A nanobody against the lipoprotein LptE, mutant by mutant

The target is LptE, an LPS assembly lipoprotein from Thioalkalivibrio, and the chain used here may be only one domain of it. In Gram-negative bacteria, LptE partners with LptD to place lipopolysaccharide in the outer membrane.

Target sequence: MPPQMERTWLTGMNANHGFARELSGLLRAGGVTLVDSREASTAEFRVQRLTTGRRVLSVGGDARVSEYELYMVLEYEVRGRGSEWALEPVTLNITREYVHDPLLVLSQGEQEQALREAMERDLAQLVMFRLQAAR

The binder is a nanobody of 120 residues, numbered straight along the chain rather than by an antibody scheme.

Starting nanobody: QVQLQESGGGLVQAGGSLRLSCAASGSTFRILAMGWYRQAPGKEREFVAGIAALGSTSYADSVKGRFTISRDNDTVYLQMNSLKPEDTAVYYCAADIGYESPSSGGFDYWGQGTQVTVSS

Modelled complex:
Amino acid sequence: MPPQMERTWLTGMNANHGFARELSGLLRAGGVTLVDSREASTAEFRVQRLTTGRRVLSVGGDARVSEYELYMVLEYEVRGRGSEWALEPVTLNITREYVHDPLLVLSQGEQEQALREAMERDLAQLVMFRLQAAR
Amino acid sequence: QVQLQESGGGLVQAGGSLRLSCAASGSTFRILAMGWYRQAPGKEREFVAGIAALGSTSYADSVKGRFTISRDNDTVYLQMNSLKPEDTAVYYCAADIGYESPSSGGFDYWGQGTQVTVSS
Repeated sequence: MPPQMERTWLTGMNANHGFARELSGLLRAGGVTLVDSREASTAEFRVQRLTTGRRVLSVGGDARVSEYELYMVLEYEVRGRGSEWALEPVTLNITREYVHDPLLVLSQGEQEQALREAMERDLAQLVMFRLQAAR
Repeated sequence: QVQLQESGGGLVQAGGSLRLSCAASGSTFRILAMGWYRQAPGKEREFVAGIAALGSTSYADSVKGRFTISRDNDTVYLQMNSLKPEDTAVYYCAADIGYESPSSGGFDYWGQGTQVTVSS
């Protein structure tokens, strides 16, 4: 972990968002102290964009949707407080496909929510890959 | 205990290709995420590529389009194409062992490294 991130202020997203919770857990496990203000911080992790969406990939023979693609786009930057240290802005885009099966007991909404939660974990892991190498 | 062993490094001319492998041994735990890092002499270690638990990938800008990370179970690969002298470094793999919640983990395990040398 970059030493400049010793006390990190996470901004630009709802703290209750699943990605925010996943990232917070990974940062703490990496030895980062999360703080509630700029004044208490040594660095700011700022989310510029966090977008989740769904698009149709295919339609079945009865004209019903049969495949969806979930996607998430994250744009973030990290800057040190009171220094010129900063990490270059990063854009991450992840996607996952899922098939709607009307014969399943689980609703499509439950399947989609489980997949979104797993994607939020993946997205946080991708951020950590970059932070672990940064100086 | 988990041990990571890199292989596939070597000497190659600029424009050439290499494929690195990293295999986990001694593990009964599920490896959630794996990544490649590199360190050139006199320089800081830098991120190269990572693959997360669902297979999502990310690349450093300096290797994007030339390197491809992939994974088969507990083995991660790095296909390196169009190699440049600037890619000369010791390459390390790292793993996040997701035995528990991600909040208890991190990159806990690192390999010993494999040398990649790209001659001009």

No laboratory measurement supports anything below: the structures and the binding outcomes are all computed.

How does the starting design sit? In the model it lies mainly against helical parts of the target, with CDR2 also reaching strand residues Ile94 and Arg96. In CDR1, the binder's Ala33 rests on the target's Phe129. In CDR2, Ala52 touches Asp122 and Gln125, Leu54 covers Ala118 and Met119, and Ser56 hydrogen-bonds to Asp122, while Ser58 hydrogen-bonds to Arg130. In CDR3, Phe107 meets Phe129 and Gln132. The framework helps too: Tyr37 and Phe47 lie against Phe129, and Glu44 forms a salt bridge with Arg135. This design is the first incumbent, and each mutant is compared with the incumbent of its moment.

What if two small residues change together, A52S + G105A, one in CDR2 and one in CDR3? The mutant ranks worse, and the incumbent stays. Ala52 sits against the target's Asp122 and Gln125, while Gly105 has no steady target contact. The mutant's modelled placement is too uncertain to show new contacts, and with two mutations made at once, neither can be blamed alone.

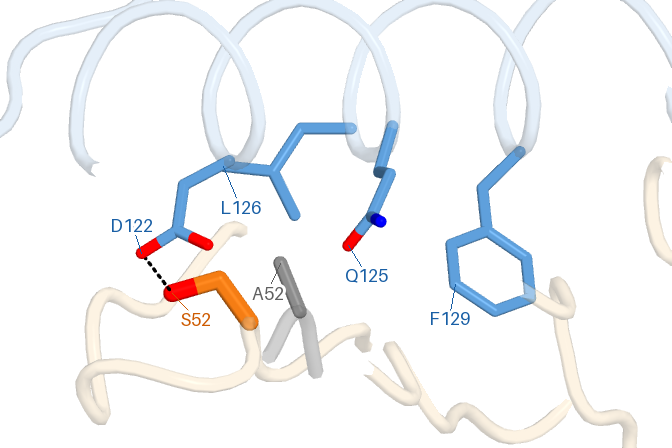
A52S in close-up, with the old side chain in gray, the new one in orange, and the target's Asp122, Gln125, Leu126 and Phe129 in blue. The close-ups each come from a single predicted structure, whose polar contacts are dashed; a bond that most other predictions lack is treated as absent in the text.

Could an aromatic ring replace the small polar serine in CDR2, as in S56F? Predicted binding is weaker, so the incumbent is kept. Ser56 touches the target's Ile94, Asp122 and Leu126, and hydrogen-bonds to Asp122 through both its side chain and its backbone. No dependable pose shows what Phe56 does instead, but phenylalanine is much larger and has no hydroxyl to offer Asp122, which may be the cost.

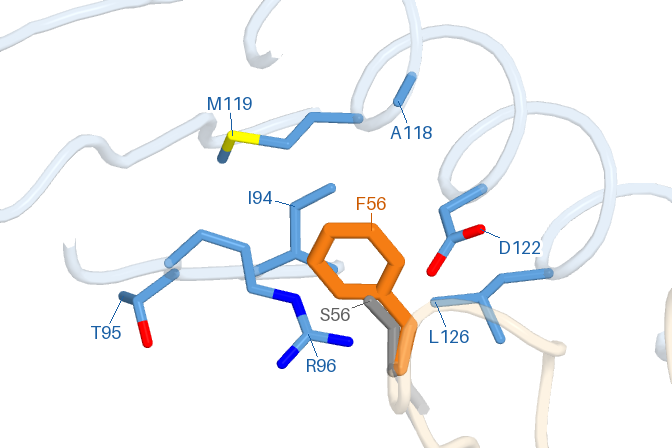
S56F laid onto the earlier design's pose, near the target's Ile94, Thr95, Arg96, Ala118, Met119, Asp122 and Leu126.

In CDR3, Gly106 has no steady contact with the target. What does G106P do? It is predicted to strengthen binding, and this mutant becomes the incumbent. Pro106 now rests against the target's Leu26, Ala29, Gly30 and Met128, and its backbone hydrogen-bonds to Gln132. Nearby, the binder's Ala33 gains contact with Gln125, and Phe107 with Met128. Proline probably helps by supplying nonpolar surface that glycine lacks.

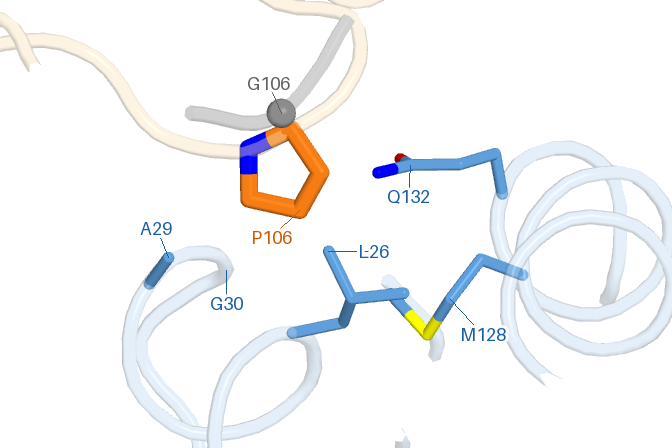
G106P in close-up, with the target's Leu26, Ala29, Gly30, Met128 and Gln132.

Back in CDR2, would a larger greasy side chain fill more space at position 52, as in A52I? This mutant is predicted to bind much more weakly, and the proline design remains the incumbent. Ala52 lies against the target's Asp122, Gln125 and Leu126. The model cannot settle how the isoleucine version sits, but the added bulk is a plausible problem where alanine already touches the target.

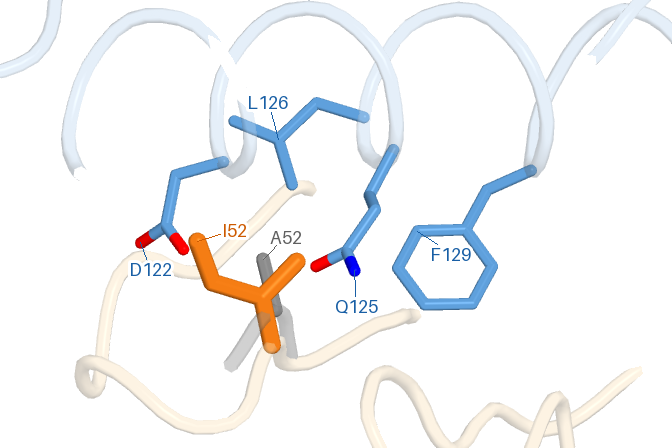
A52I laid onto the earlier design's pose, near the target's Asp122, Gln125, Leu126 and Phe129.

Gly50, at the start of CDR2, only grazes the target's Leu126 and Phe129. Does giving it a polar side chain, G50N, change much? It is predicted to be severely damaging, and the incumbent holds. The mutant's contacts cannot be read with any confidence. Glycine has no side chain, so asparagine may simply need room that is not there.

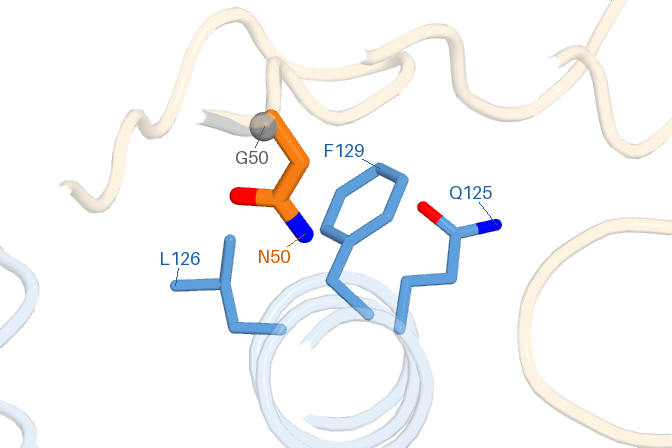
G50N laid onto the earlier design's pose, near the target's Gln125, Leu126 and Phe129.

What about a still bigger aromatic in CDR2 combined with a different nonpolar residue in CDR3, S56W + P106V? The pair ranks far worse, and the incumbent is unchanged. Ser56 touches Ile94 and Asp122 on the target and hydrogen-bonds to Arg96 and Asp122; Pro106 holds its contacts with Leu26, Ala29, Gly30, Met128 and Gln132. The mutant has no trustworthy pose. Tryptophan's size is a reasonable suspect, but this pair cannot separate it from the loss of proline.

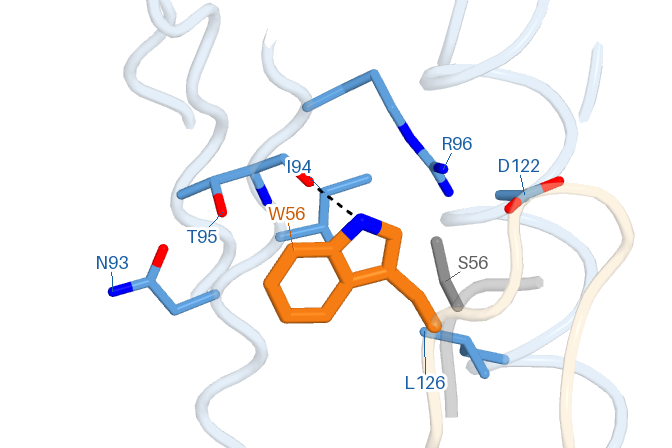
S56W in close-up, with the target's Asn93, Ile94, Thr95, Arg96, Asp122 and Leu126.

Does the other CDR2 serine accept an aromatic, S58F? Predicted binding is much weaker, and the incumbent stands. Ser58 lies on the target's Leu126 and hydrogen-bonds to Arg130. The new pose is unclear, but phenylalanine's nonpolar side chain cannot make that hydrogen bond, which may explain part of the drop.

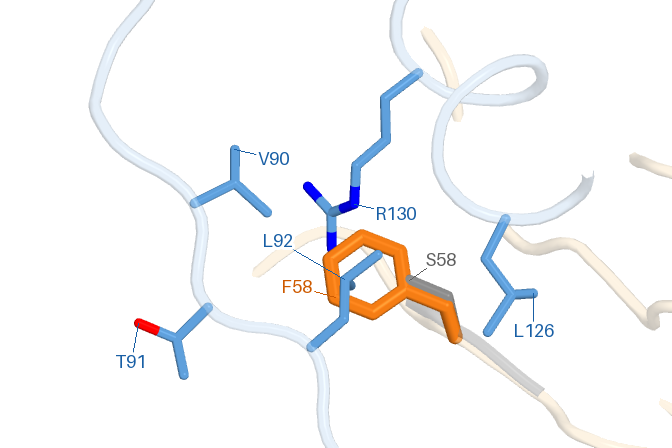
S58F laid onto the earlier design's pose, near the target's Val90, Thr91, Leu92, Leu126 and Arg130.

If nonpolar surface is useful at position 106, is a large aromatic better than proline? P106F is predicted to be tolerated, with no real change in rank, so the incumbent keeps its proline. Phe106 still covers the target's Leu26 and Met128, but the contacts with Ala29 and Gly30 and the backbone hydrogen bond to Gln132 are gone. The binder's Ala33 also loses Gln125. Phenylalanine's larger nonpolar surface may offset those losses.

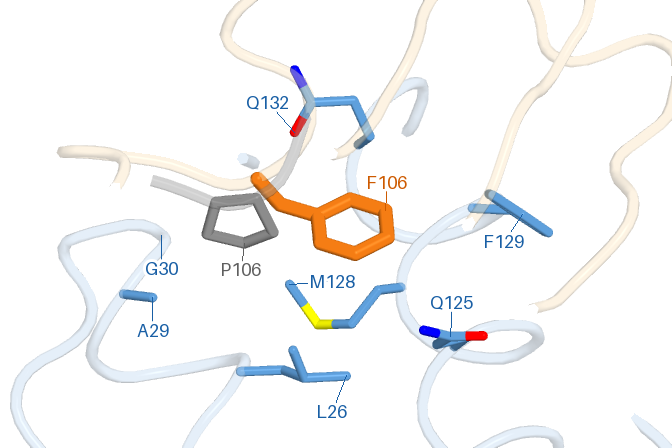
P106F in close-up, with the target's Leu26, Ala29, Gly30, Gln125, Met128, Phe129 and Gln132.

In CDR1, Ala33 touches the target's Gln125 and Phe129. Would leucine grip that patch better, A33L? It ranks far worse, and the incumbent is retained. No reliable pose comes with it. Leucine is nonpolar like alanine, so its greater size is the likelier trouble.

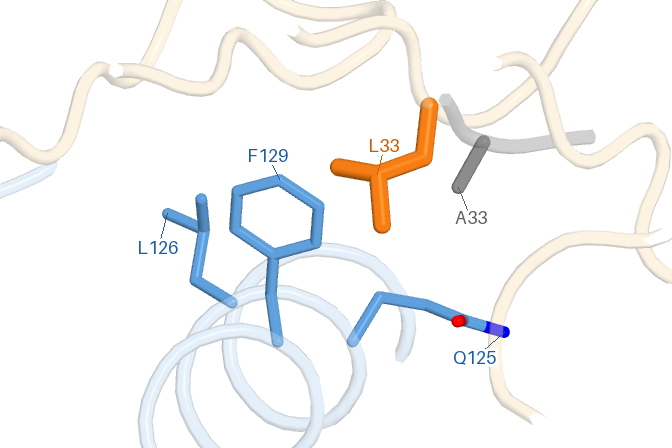
A33L in close-up, with the target's Gln125, Leu126 and Phe129.

Asp96, in CDR3, only skims the target's Leu26 and Gln125. What follows if its charge is swapped for a greasy side chain, D96L? The mutant is predicted to bind much more tightly, and it becomes the incumbent. Leu96 now lies against the target's Met128, Phe129 and Gln132. Elsewhere on the binder, Leu32 reaches Gln125, Ala94 reaches Phe129, and the backbone of Gly55 hydrogen-bonds to Asp122. Some contacts go: Ala33 and Ala52 leave Gln125, and Glu44 leaves Arg135. The likely gain is a nonpolar side chain, in place of a charged one, beside Met128 and Phe129.

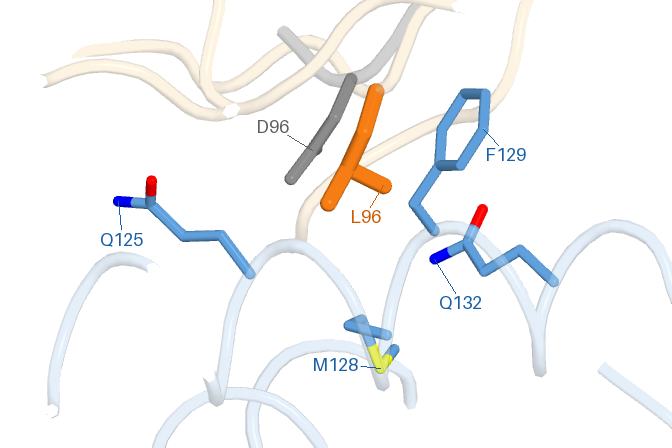
D96L in close-up, with the old binder laid onto the new pose beside the target's Gln125, Met128, Phe129 and Gln132.

Does the same kind of swap work further along CDR3, at D108M? This one is predicted to weaken binding greatly, and the leucine design remains the incumbent. Asp108 touches the target's Gln132. The mutant's pose is too uncertain to show where Met108 goes, so the contacts do not explain the fall.

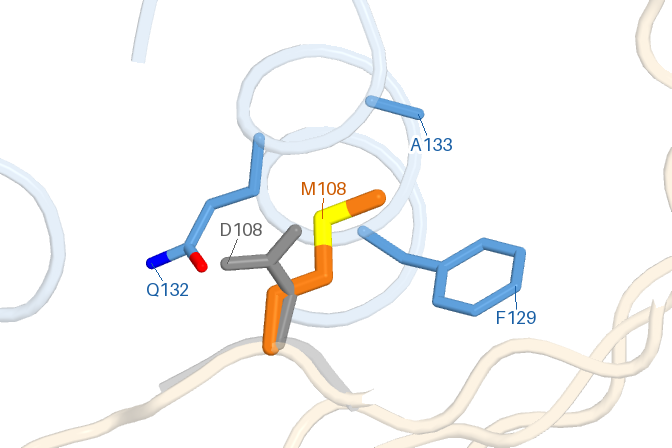
D108M laid onto the earlier design's pose, near the target's Phe129, Gln132 and Ala133.

What if a charge enters CDR1 while a hydroxyl is added in CDR3, G35D + F107Y? The pair is predicted to be highly damaging, and the incumbent stays. Gly35 barely reaches the target's Phe129, and Phe107 just brushes Gln132. Neither new side chain can be placed with confidence. A charged group facing nonpolar Phe129 is one possible fault, though the two mutations cannot be told apart here.

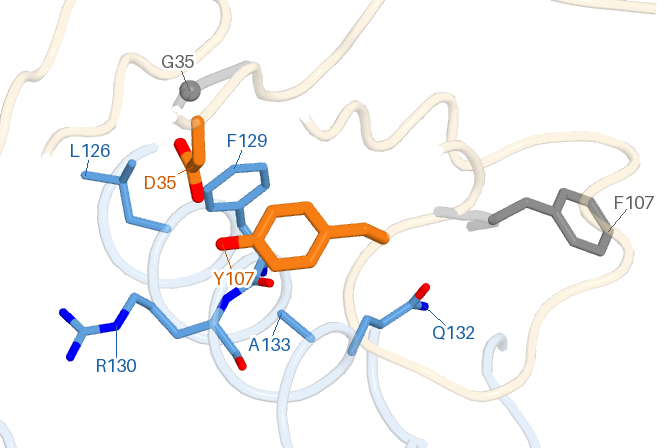
G35D + F107Y laid onto the earlier design's pose, near the target's Leu126, Phe129, Arg130, Gln132 and Ala133.

Is leucine easier to fit than isoleucine at position 52, as A52L? It also ranks far worse, leaving the incumbent in place. This time the pose can be read, and Leu52 touches the same target residues as Ala52 did, Asp122 and Leu126. The contacts therefore do not account for the drop, although strain from the larger side chain is possible.

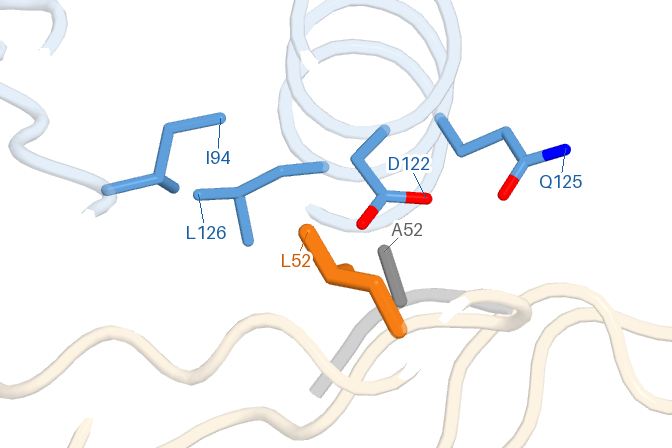
A52L in close-up, with the target's Ile94, Asp122, Gln125 and Leu126.

And if the side chain added at position 35 is greasy rather than charged, G35I? Predicted binding is again much weaker, and the incumbent survives. Gly35 has only its faint touch on the target's Phe129, and the mutant's pose is unsettled. Because isoleucine carries no charge, the simplest inference is that this spot lacks room for a side chain.

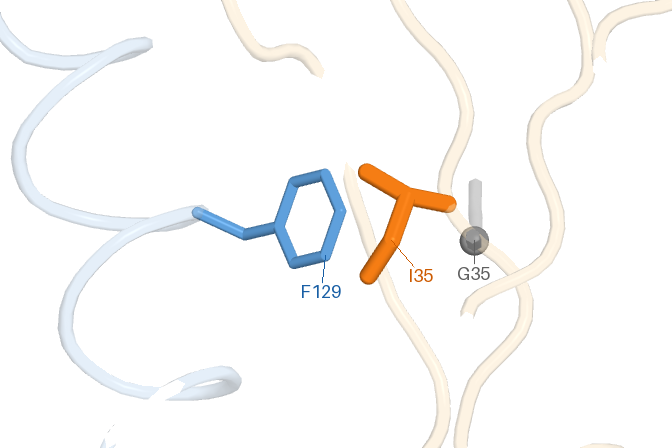
G35I in close-up, with the target's Phe129.

Tyrosine is aromatic but keeps a hydroxyl. Does that make S56Y workable? It is predicted to bind far more weakly, so the serine stays in the incumbent. Tyr56 actually touches more of the target: Ile94, Thr95, Arg96, Met119 and Asp122, with side-chain hydrogen bonds to Arg96 and to the backbone of Thr95. Yet the hydrogen bonds from position 56 to Asp122 disappear, as does the one from Gly55's backbone. The binder's Ser58 gains a hydrogen bond to Arg130, while its Asp61 comes near the target's like-charged Glu88. Tyrosine is probably too large to keep serine's close fit to Asp122.

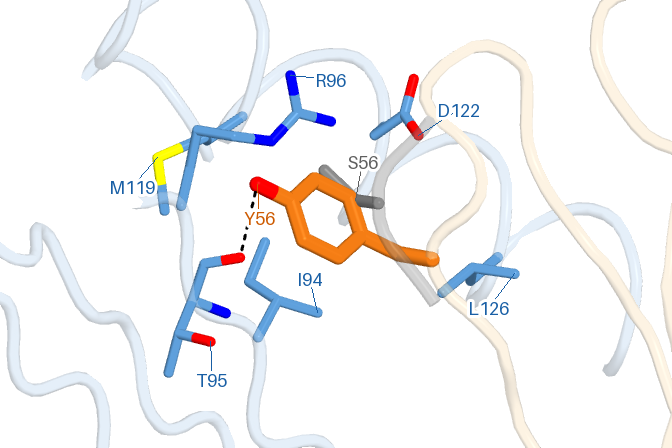
S56Y in close-up, with the target's Ile94, Thr95, Arg96, Met119, Asp122 and Leu126.

Can larger nonpolar groups go into two glycine positions at once, G35F + G105L? The mutant ranks far worse, and the incumbent is kept. Gly35 grazes the target's Phe129, and Gly105 grazes Ala29 and Gly30. No dependable pose emerges. Crowding is the natural suspicion, but the pair does not show which mutation does more harm.

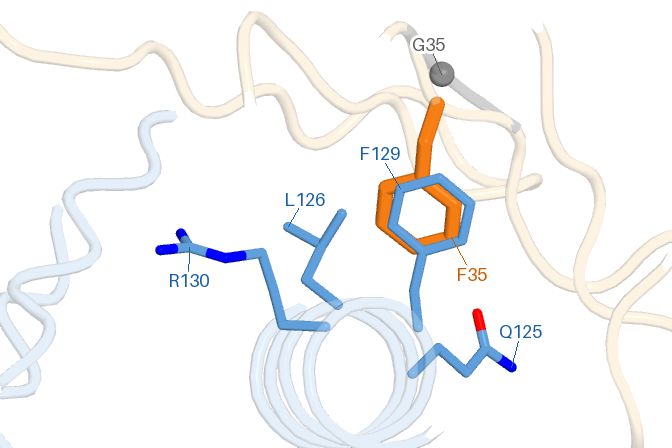
G35F laid onto the earlier design's pose, near the target's Gln125, Leu126, Phe129 and Arg130.

Might polar groups at two glycines earn new bonds, as in G50D + G105S? They do, yet the pair is predicted to be severely damaging, and the incumbent stays. Asp50 forms a salt bridge with the target's Arg130 and touches Leu126 and Phe129, and the side chain of Ser105 hydrogen-bonds to the backbone of Ala29. Meanwhile the binder's Phe47 loses its contact with Phe129. That loss may matter, but it hardly explains so large a drop.

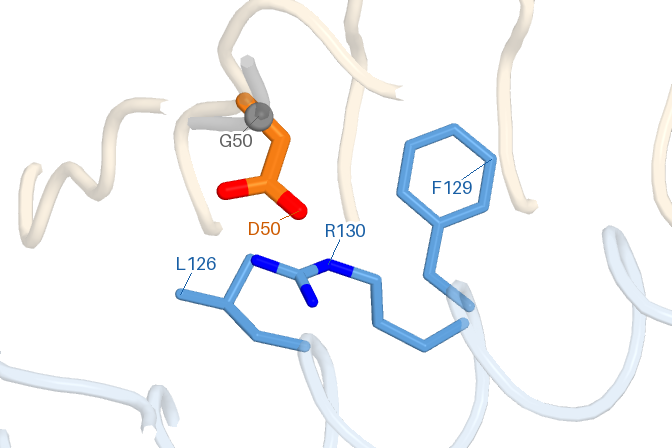
G50D in close-up, with the target's Leu126, Phe129 and Arg130.

What does an aromatic at the tip of CDR2 do alongside methionine in CDR3, L54Y + D108M? This mutant ranks better, and it becomes the incumbent. Tyr54 keeps the backbone hydrogen bonds to the target's Arg96 and Asp122, still touches Ala118, and exchanges side-chain contact with Asp122 for Arg121. Met108 lies against Phe129, Gln132 and Ala133, where a nonpolar side chain plausibly suits Phe129 and Ala133. Since D108M alone was predicted to be very damaging on the same incumbent, the gain depends on L54Y being present; L54Y alone is untested.

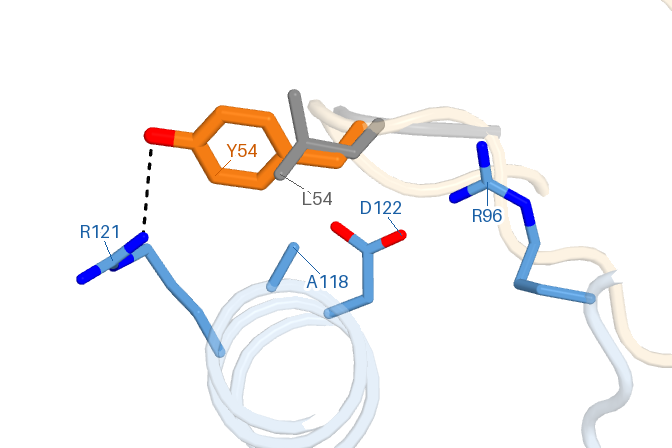
L54Y in close-up, with the target's Arg96, Ala118, Arg121 and Asp122.

The run ends here, and this mutant is the overall best, with much stronger predicted binding than the starting design. It carries G106P, D96L, L54Y and D108M.

Final nanobody: QVQLQESGGGLVQAGGSLRLSCAASGSTFRILAMGWYRQAPGKEREFVAGIAAYGSTSYADSVKGRFTISRDNDTVYLQMNSLKPEDTAVYYCAALIGYESPSSGPFMYWGQGTQVTVSS

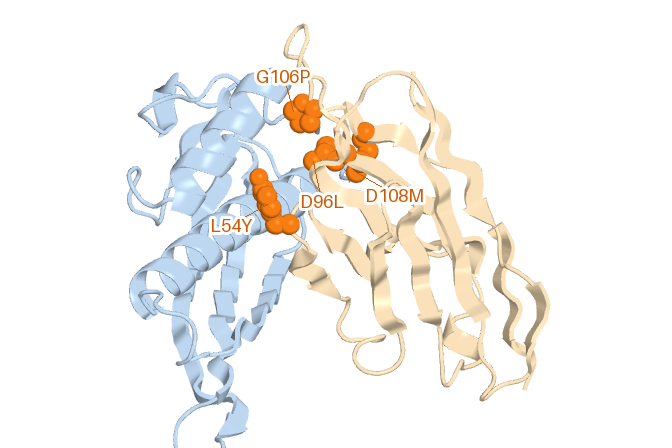
The whole final complex, with the target in pale blue, the binder in pale orange, and the side chains that differ from the start as orange spheres.

What does this target want from a binder? The predictions favor a nonpolar CDR3 surface against the helical patch around Met128 and Phe129. Leucine at 96 is much preferred to aspartate. At 106, proline improves on glycine and phenylalanine does about as well, while valine was tried only alongside S56W. Methionine at 108 is favored only together with tyrosine at 54, so those two are best treated as a pair.

Around Asp122, the predictions favor small residues. Position 56 wants serine, which hydrogen-bonds to Asp122; phenylalanine and tyrosine both rank worse, as does the pair containing tryptophan. Position 58 also keeps serine over phenylalanine. Alanine is preferred at 52, where isoleucine and leucine are both heavily penalized, and at 33, where leucine is. Serine at 52 was tested only with G105A, so its own effect is open.

Glycine is the safest choice at 50 and 35. Asparagine at 50 and isoleucine at 35 are each very damaging alone, and the other replacements there failed in pairs. Changes at 105 were never isolated, so that position has no verdict of its own. In the framework, Tyr37, Arg45, Phe47 and Trp110 touch the target in the final model but were never varied; keeping them is the cautious choice.

What to avoid, then, is bulk beside Asp122 or at the tight glycines, and the assumption that more contacts mean better binding. Tyr56 and Asp50 both gained bonds in designs that ranked far worse.